Q: What surface does this minibinder cover on the phage gp6-like head-tail connector protein?

A: A largely helical patch, rich in aromatic residues and alanines, along with a neighboring loop. The structures and binding effects here are computed, so experiments might show something different.

Q: The target sequence is: MYESKAIVSIVDADYLRRYLRIDDDSEDAFLEELGRAATENLEHRLKRHVIARNSSDSEAVCTDKESVPAALRVWVGASVAFAYTNRESDSEKSFTSTPYFERLIDPWRAYK

The starting binder is: QDEEERLSIRFLRFALNGLAILMEDNDDDFETALKAMKQIIEELKGSKKFRDELEEIEEELEEIERERRRRRRRQ

Backbone model:
Amino acid sequence: MYESKAIVSIVDADYLRRYLRIDDDSEDAFLEELGRAATENLEHRLKRHVIARNSSDSEAVCTDKESVPAALRVWVGASVAFAYTNRESDSEKSFTSTPYFERLIDPWRAYK
Amino acid sequence: QDEEERLSIRFLRFALNGLAILMEDNDDDFETALKAMKQIIEELKGSKKFRDELEEIEEELEEIERERRRRRRRQ
């Protein structure tokens, strides 16, 4: 069976609610969507998966969610927080357009 | 320029929240994230326009470090 290329988010709604200091779970589905998008963006920047998609994915950073390096979770959380606070109208400026934040993820970047 | 630096400051404030959550995580992972954030702060200090904001972020970072040391003493 060929496994899906579905994005495995490295953060969940519980983590994101704590990150954003949100009191209720009414926006969990939206937060999960943002988490998947930020994780996908991270994987494009690293040129590797963070959590292995299957046992043959030997280039992934780690094999399970509990093993995800903290710096990557911080990066993804901040990306979600930025998108969440800017969702209303602004927009297209991404925090990831600055080179400063590449330093959090550089240790895990694949060279190709 | 100013907008790039403003966005970077917002990112740092959000990353502080993430670091505070990670206090109870693996010590090596916390230190790696902490080191990276300190380096970003130092690079942004070249900008004099956001000096006050960066000082606030540094103070909050130091408080996170102090709180982590307090929690580790129970270890």

What do the binder substitutions I21L and A36V do?

A: I21 rests against target Y15, R18 and Y19, and A36 against target L104. Predicted binding is essentially unchanged, so neither is kept. Both replacements retain those partners, suggesting room for similar apolar shapes.

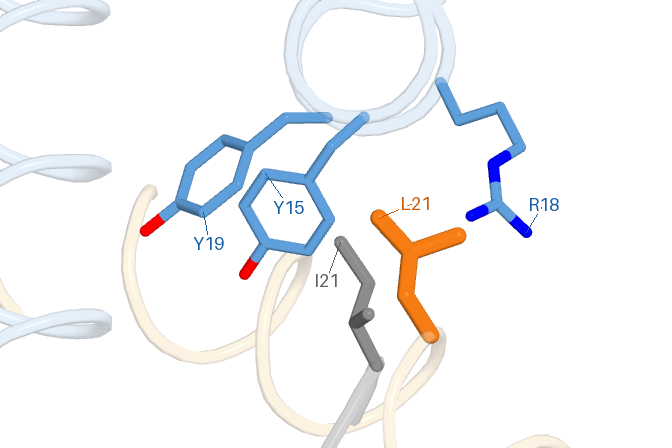
I21L beside target Y15, R18 and Y19, with the old side chain gray, the new one orange and target residues blue. Each close-up shows one of several predicted models, with close polar atoms joined by dashes; the text goes by what most predictions agree on, which may be fewer bonds.

Q: What about F14Y with E43F?

A: F14 lies against target A78, A81, F82 and T85, while E43 touches target Y100 and salt-bridges R103. This variant is predicted to diminish binding and is dropped. It has no reliable bound arrangement; burying a hydroxyl or losing the salt bridge could be responsible.

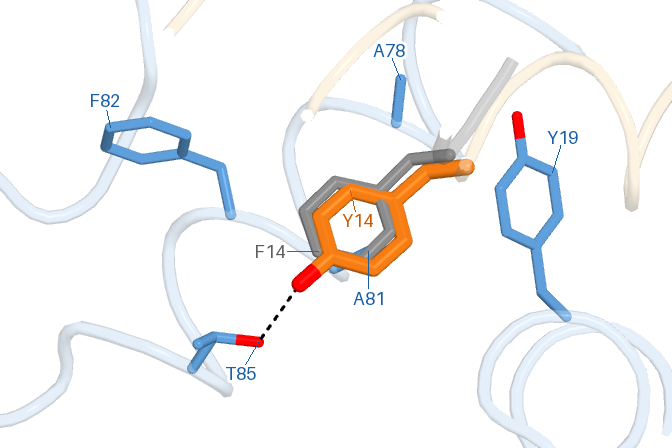
F14Y near target A78, A81, F82 and T85.

Q: And L7Y with E43Q?

A: L7 touches target F82 and K93, and E43 pairs with target R103. Modelled binding holds steady, so neither stays. The tyrosine meets target F82 and F95, and the glutamine hydrogen-bonds to R103, perhaps standing in for the salt bridge.

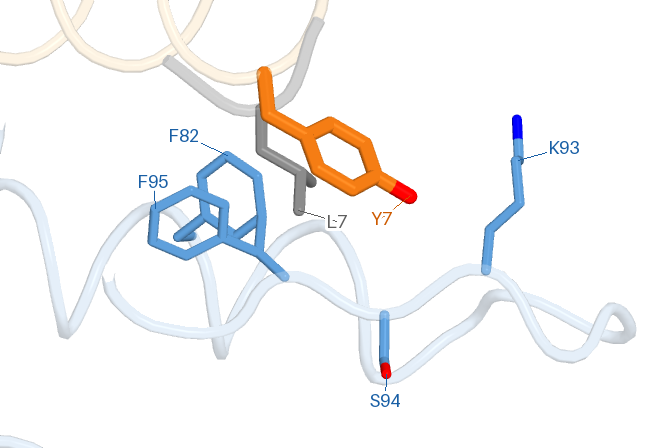
L7Y near target F82, K93 and F95.

Q: What does L44M do?

A: L44 leans on target Y100. Predicted binding is about the same, and leucine stays. Methionine reaches the same ring, apparently as an equivalent apolar partner.

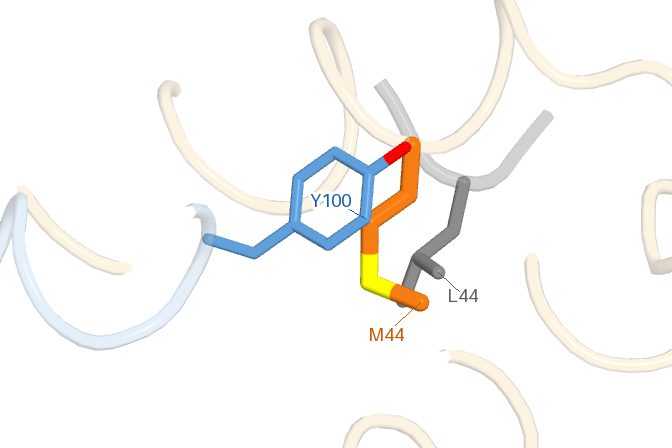
L44M beside target Y100.

Q: How about E3P with D29A?

A: E3 contacts target K93, and D29 target A70. Computed binding hardly moves, so both are set aside. The proline has no lasting contact, while the alanine meets target P69 and W108; gains and losses may cancel.

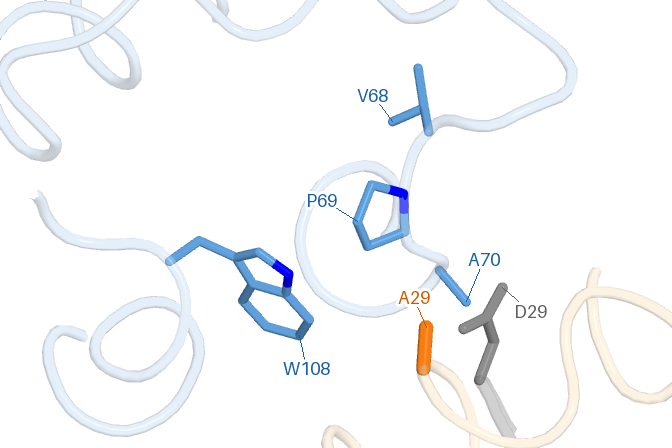
D29A near target P69, A70 and W108.

Q: And S8N?

A: S8 touches target F101. The variant is predicted to leave binding similar and is not kept. Asparagine adds target T98, possibly offset by a lost salt bridge between binder D25 and target R73.

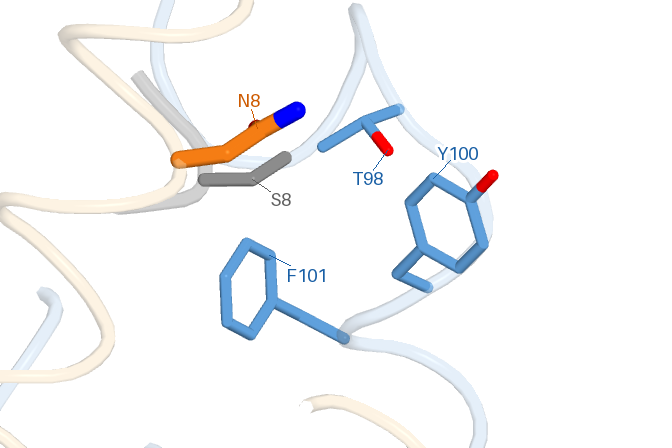
S8N near target T98, Y100 and F101.

Q: What happens with A15K?

A: A15 only grazes target Y19, V74 and A78. Lysine is predicted to diminish binding and is discarded. No convincing complex emerges, probably because a long, charged side chain suits this apolar patch poorly.

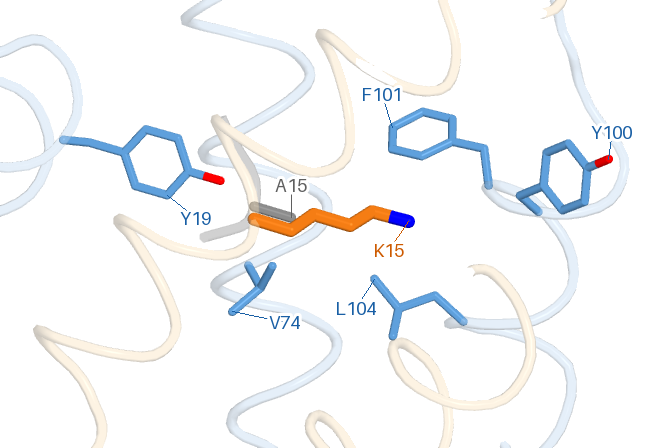
A15K near target Y19, V74 and L104.

Q: And A15I?

A: Replacing that same lightly touching alanine is predicted to boost binding, making this the best design so far. Isoleucine reaches target V74 and L104, plausibly filling hydrophobic space that alanine leaves empty.

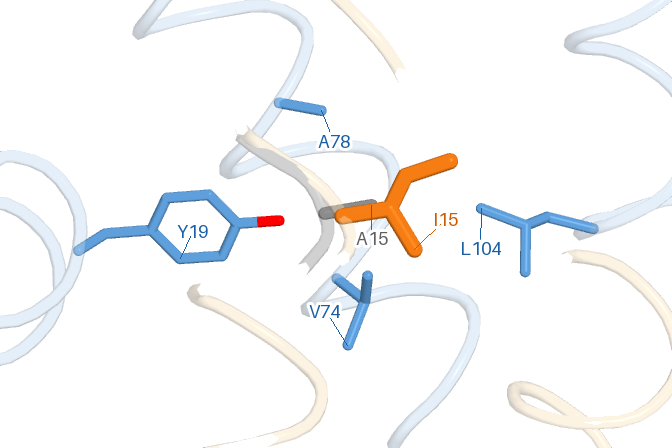
A15I near target V74, A78 and L104.

Q: On that background, what about F14L with I21L?

A: F14 covers target A78, A81 and F82, and I21 covers target Y15, R18 and Y19. The pair is predicted to diminish binding and is dropped. Binder L14 keeps its partners, but L21 loses target Y15. Since I21L appears tolerated earlier, the missing aromatic ring may matter more, though neither substitution is isolated.

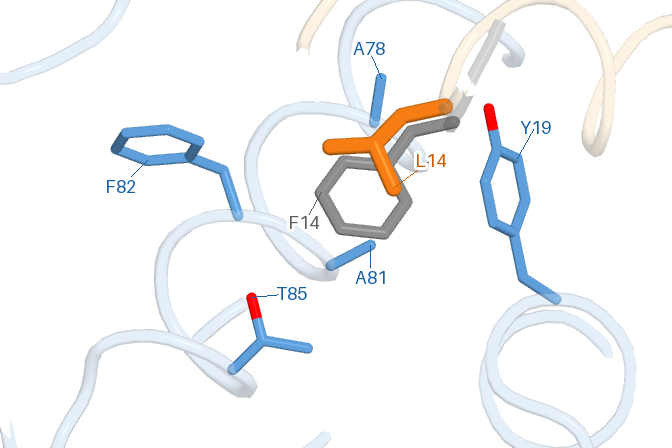
F14L near target A78, A81 and F82.

Q: What do F11N and D29E do?

A: F11 nestles among target W75, A78, F95 and F101, while D29 hydrogen-bonds to the backbone of target A70. Together they are predicted to diminish binding sharply, and neither is kept. The binder's placement becomes uncertain, so the cause is unclear; disturbing both sites could contribute.

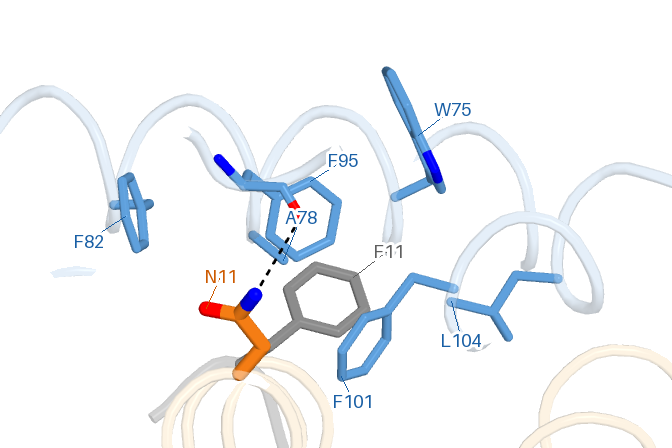
F11N near target W75, A78, F95 and F101.

Q: And F11N with I9V?

A: F11 has those same partners, and I9 has no regular target contact. This variant is predicted to diminish binding, so it is set aside. Valine stays off the interface, and asparagine retains target F95 and F101 but loses W75 and A78. In this background, the lost packing seems inadequately compensated.

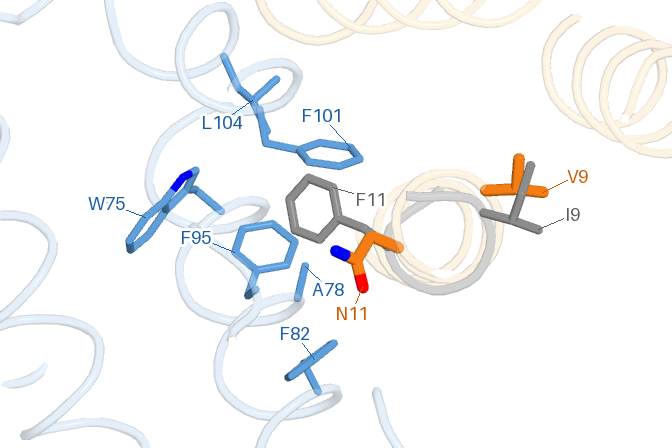
F11N and I9V, with target W75, A78, F95 and F101.

Q: How does R10E with A33I fare?

A: R10 hydrogen-bonds to target N86, and A33 touches target A71. The pair is predicted to boost binding greatly and joins A15I in the best design so far. Glutamate lies against target F82, and isoleucine stays on A71. Fuller apolar coverage or altered charge may help, but the contacts do not explain so large a gain.

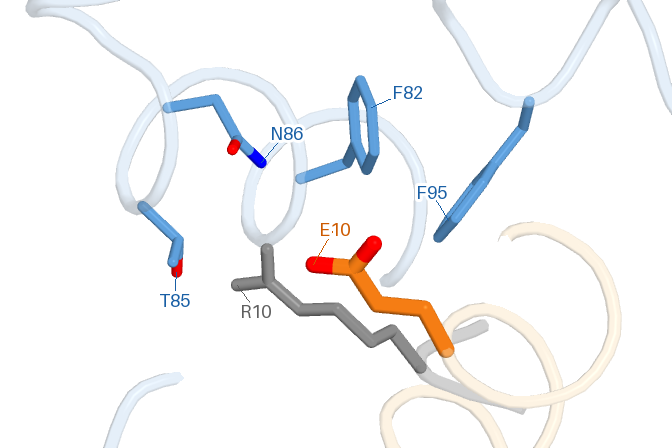
R10E near target F82, T85 and N86.

Q: What about L22I with L44F?

A: L22 contacts target A70 and V74, and L44 target Y100. These substitutions are predicted to diminish binding severely, so both leucines stay. The replacements keep their partners, yet binder N17 loses its hydrogen bond to target Y19, and binder I21 loses target Y15. Different branching or added bulk may shift the helices.

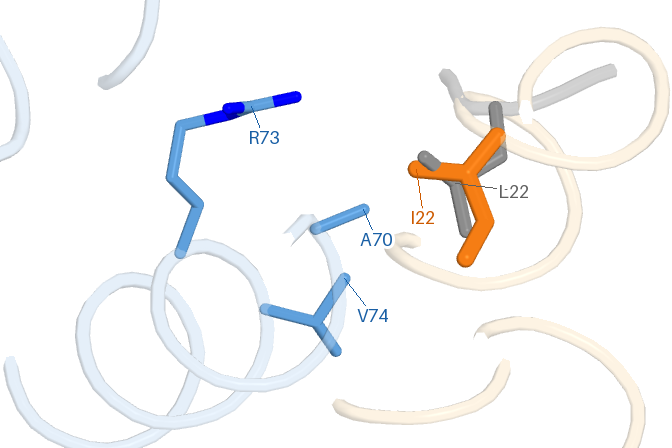
L22I near target A70, R73 and V74.

Q: And F11N with N17L?

A: F11 now touches target Y100 and F101, while N17 hydrogen-bonds to target R21 and the Y19 backbone. This variant is predicted to boost binding and becomes the best design so far. Binder N11 hydrogen-bonds to the backbone of target F95 and contacts F95 and F101. Binder L17 gives up the hydrogen bonds but stays against target Y19. The new backbone bond may make asparagine viable here, though both the background and the accompanying substitution differ from before.

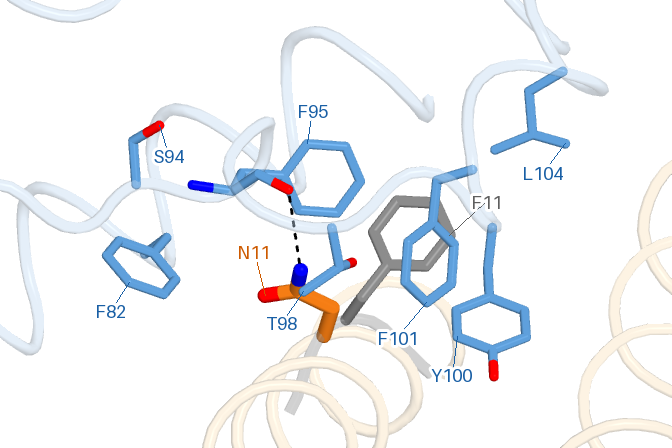
F11N near target F95, T98, Y100 and F101.

Q: What do E3K and D27P do?

A: E3 brushes target K93, and D27, in a binder loop, salt-bridges target R73. The pair is predicted to diminish binding steeply and is discarded. Neither replacement holds a target contact. Likely causes include the lost salt bridge, a constrained loop, or repulsion from target K93.

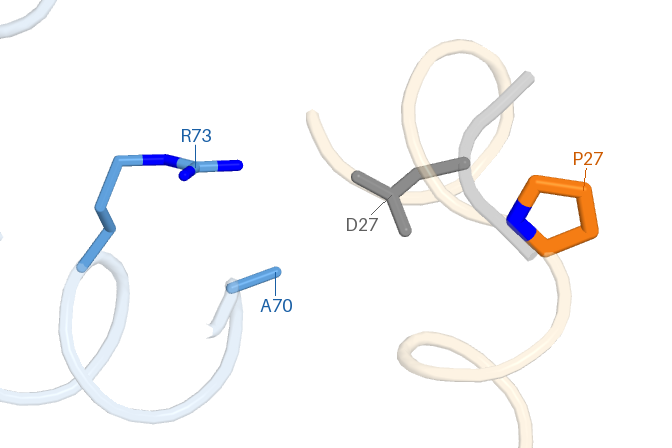
D27P near target A70 and R73.

Q: And I15V with E62D?

A: I15 now touches target V74, A78, F95 and F101; E62, on the third helix, has no stable target contact. The variant is predicted to boost binding, and both substitutions are kept. Valine retains only F95 and F101, while aspartate stays off the interface. A smaller apolar group may fit better here, but the contacts do not settle which substitution helps.

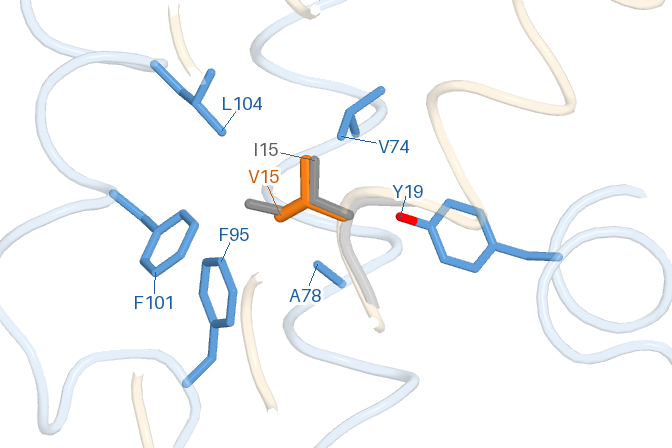
I15V near target V74, A78, F95 and F101.

Q: Which design is best overall?

A: The one carrying R10E, F11N, A15V, N17L, A33I and E62D. Together they are predicted to boost binding greatly over the start, with a confidently modelled interface.

Its sequence is: QDEEERLSIENLRFVLLGLAILMEDNDDDFETILKAMKQIIEELKGSKKFRDELEEIEEELDEIERERRRRRRRQ

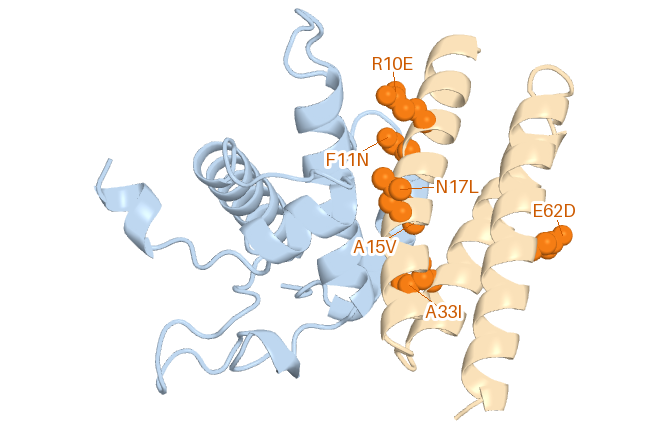
The final complex, with the target pale blue, the binder pale orange and side chains differing from the start as orange spheres.

Q: What does this target want from a binder?

A: The predictions favor an apolar face on the first helix: phenylalanine at 14 over target A78, A81 and F82, a modest hydrophobic side chain at 15, and aliphatic residues at 17 and 21 against target Y19. Position 11 accepts asparagine, though only in the setting where it bonds to the target F95 backbone. On the second helix, aliphatic residues at 33, 40 and 44 cover target A71, Y100 and F101. Acidic binder residues at 24, 25, 27 and 43 pair with target R18, R73 and R103.

The predictions disfavor lysine at binder position 15. On the evidence of paired substitutions only, they also argue against replacing F14, combining L22I with L44F, or combining E3K with D27P.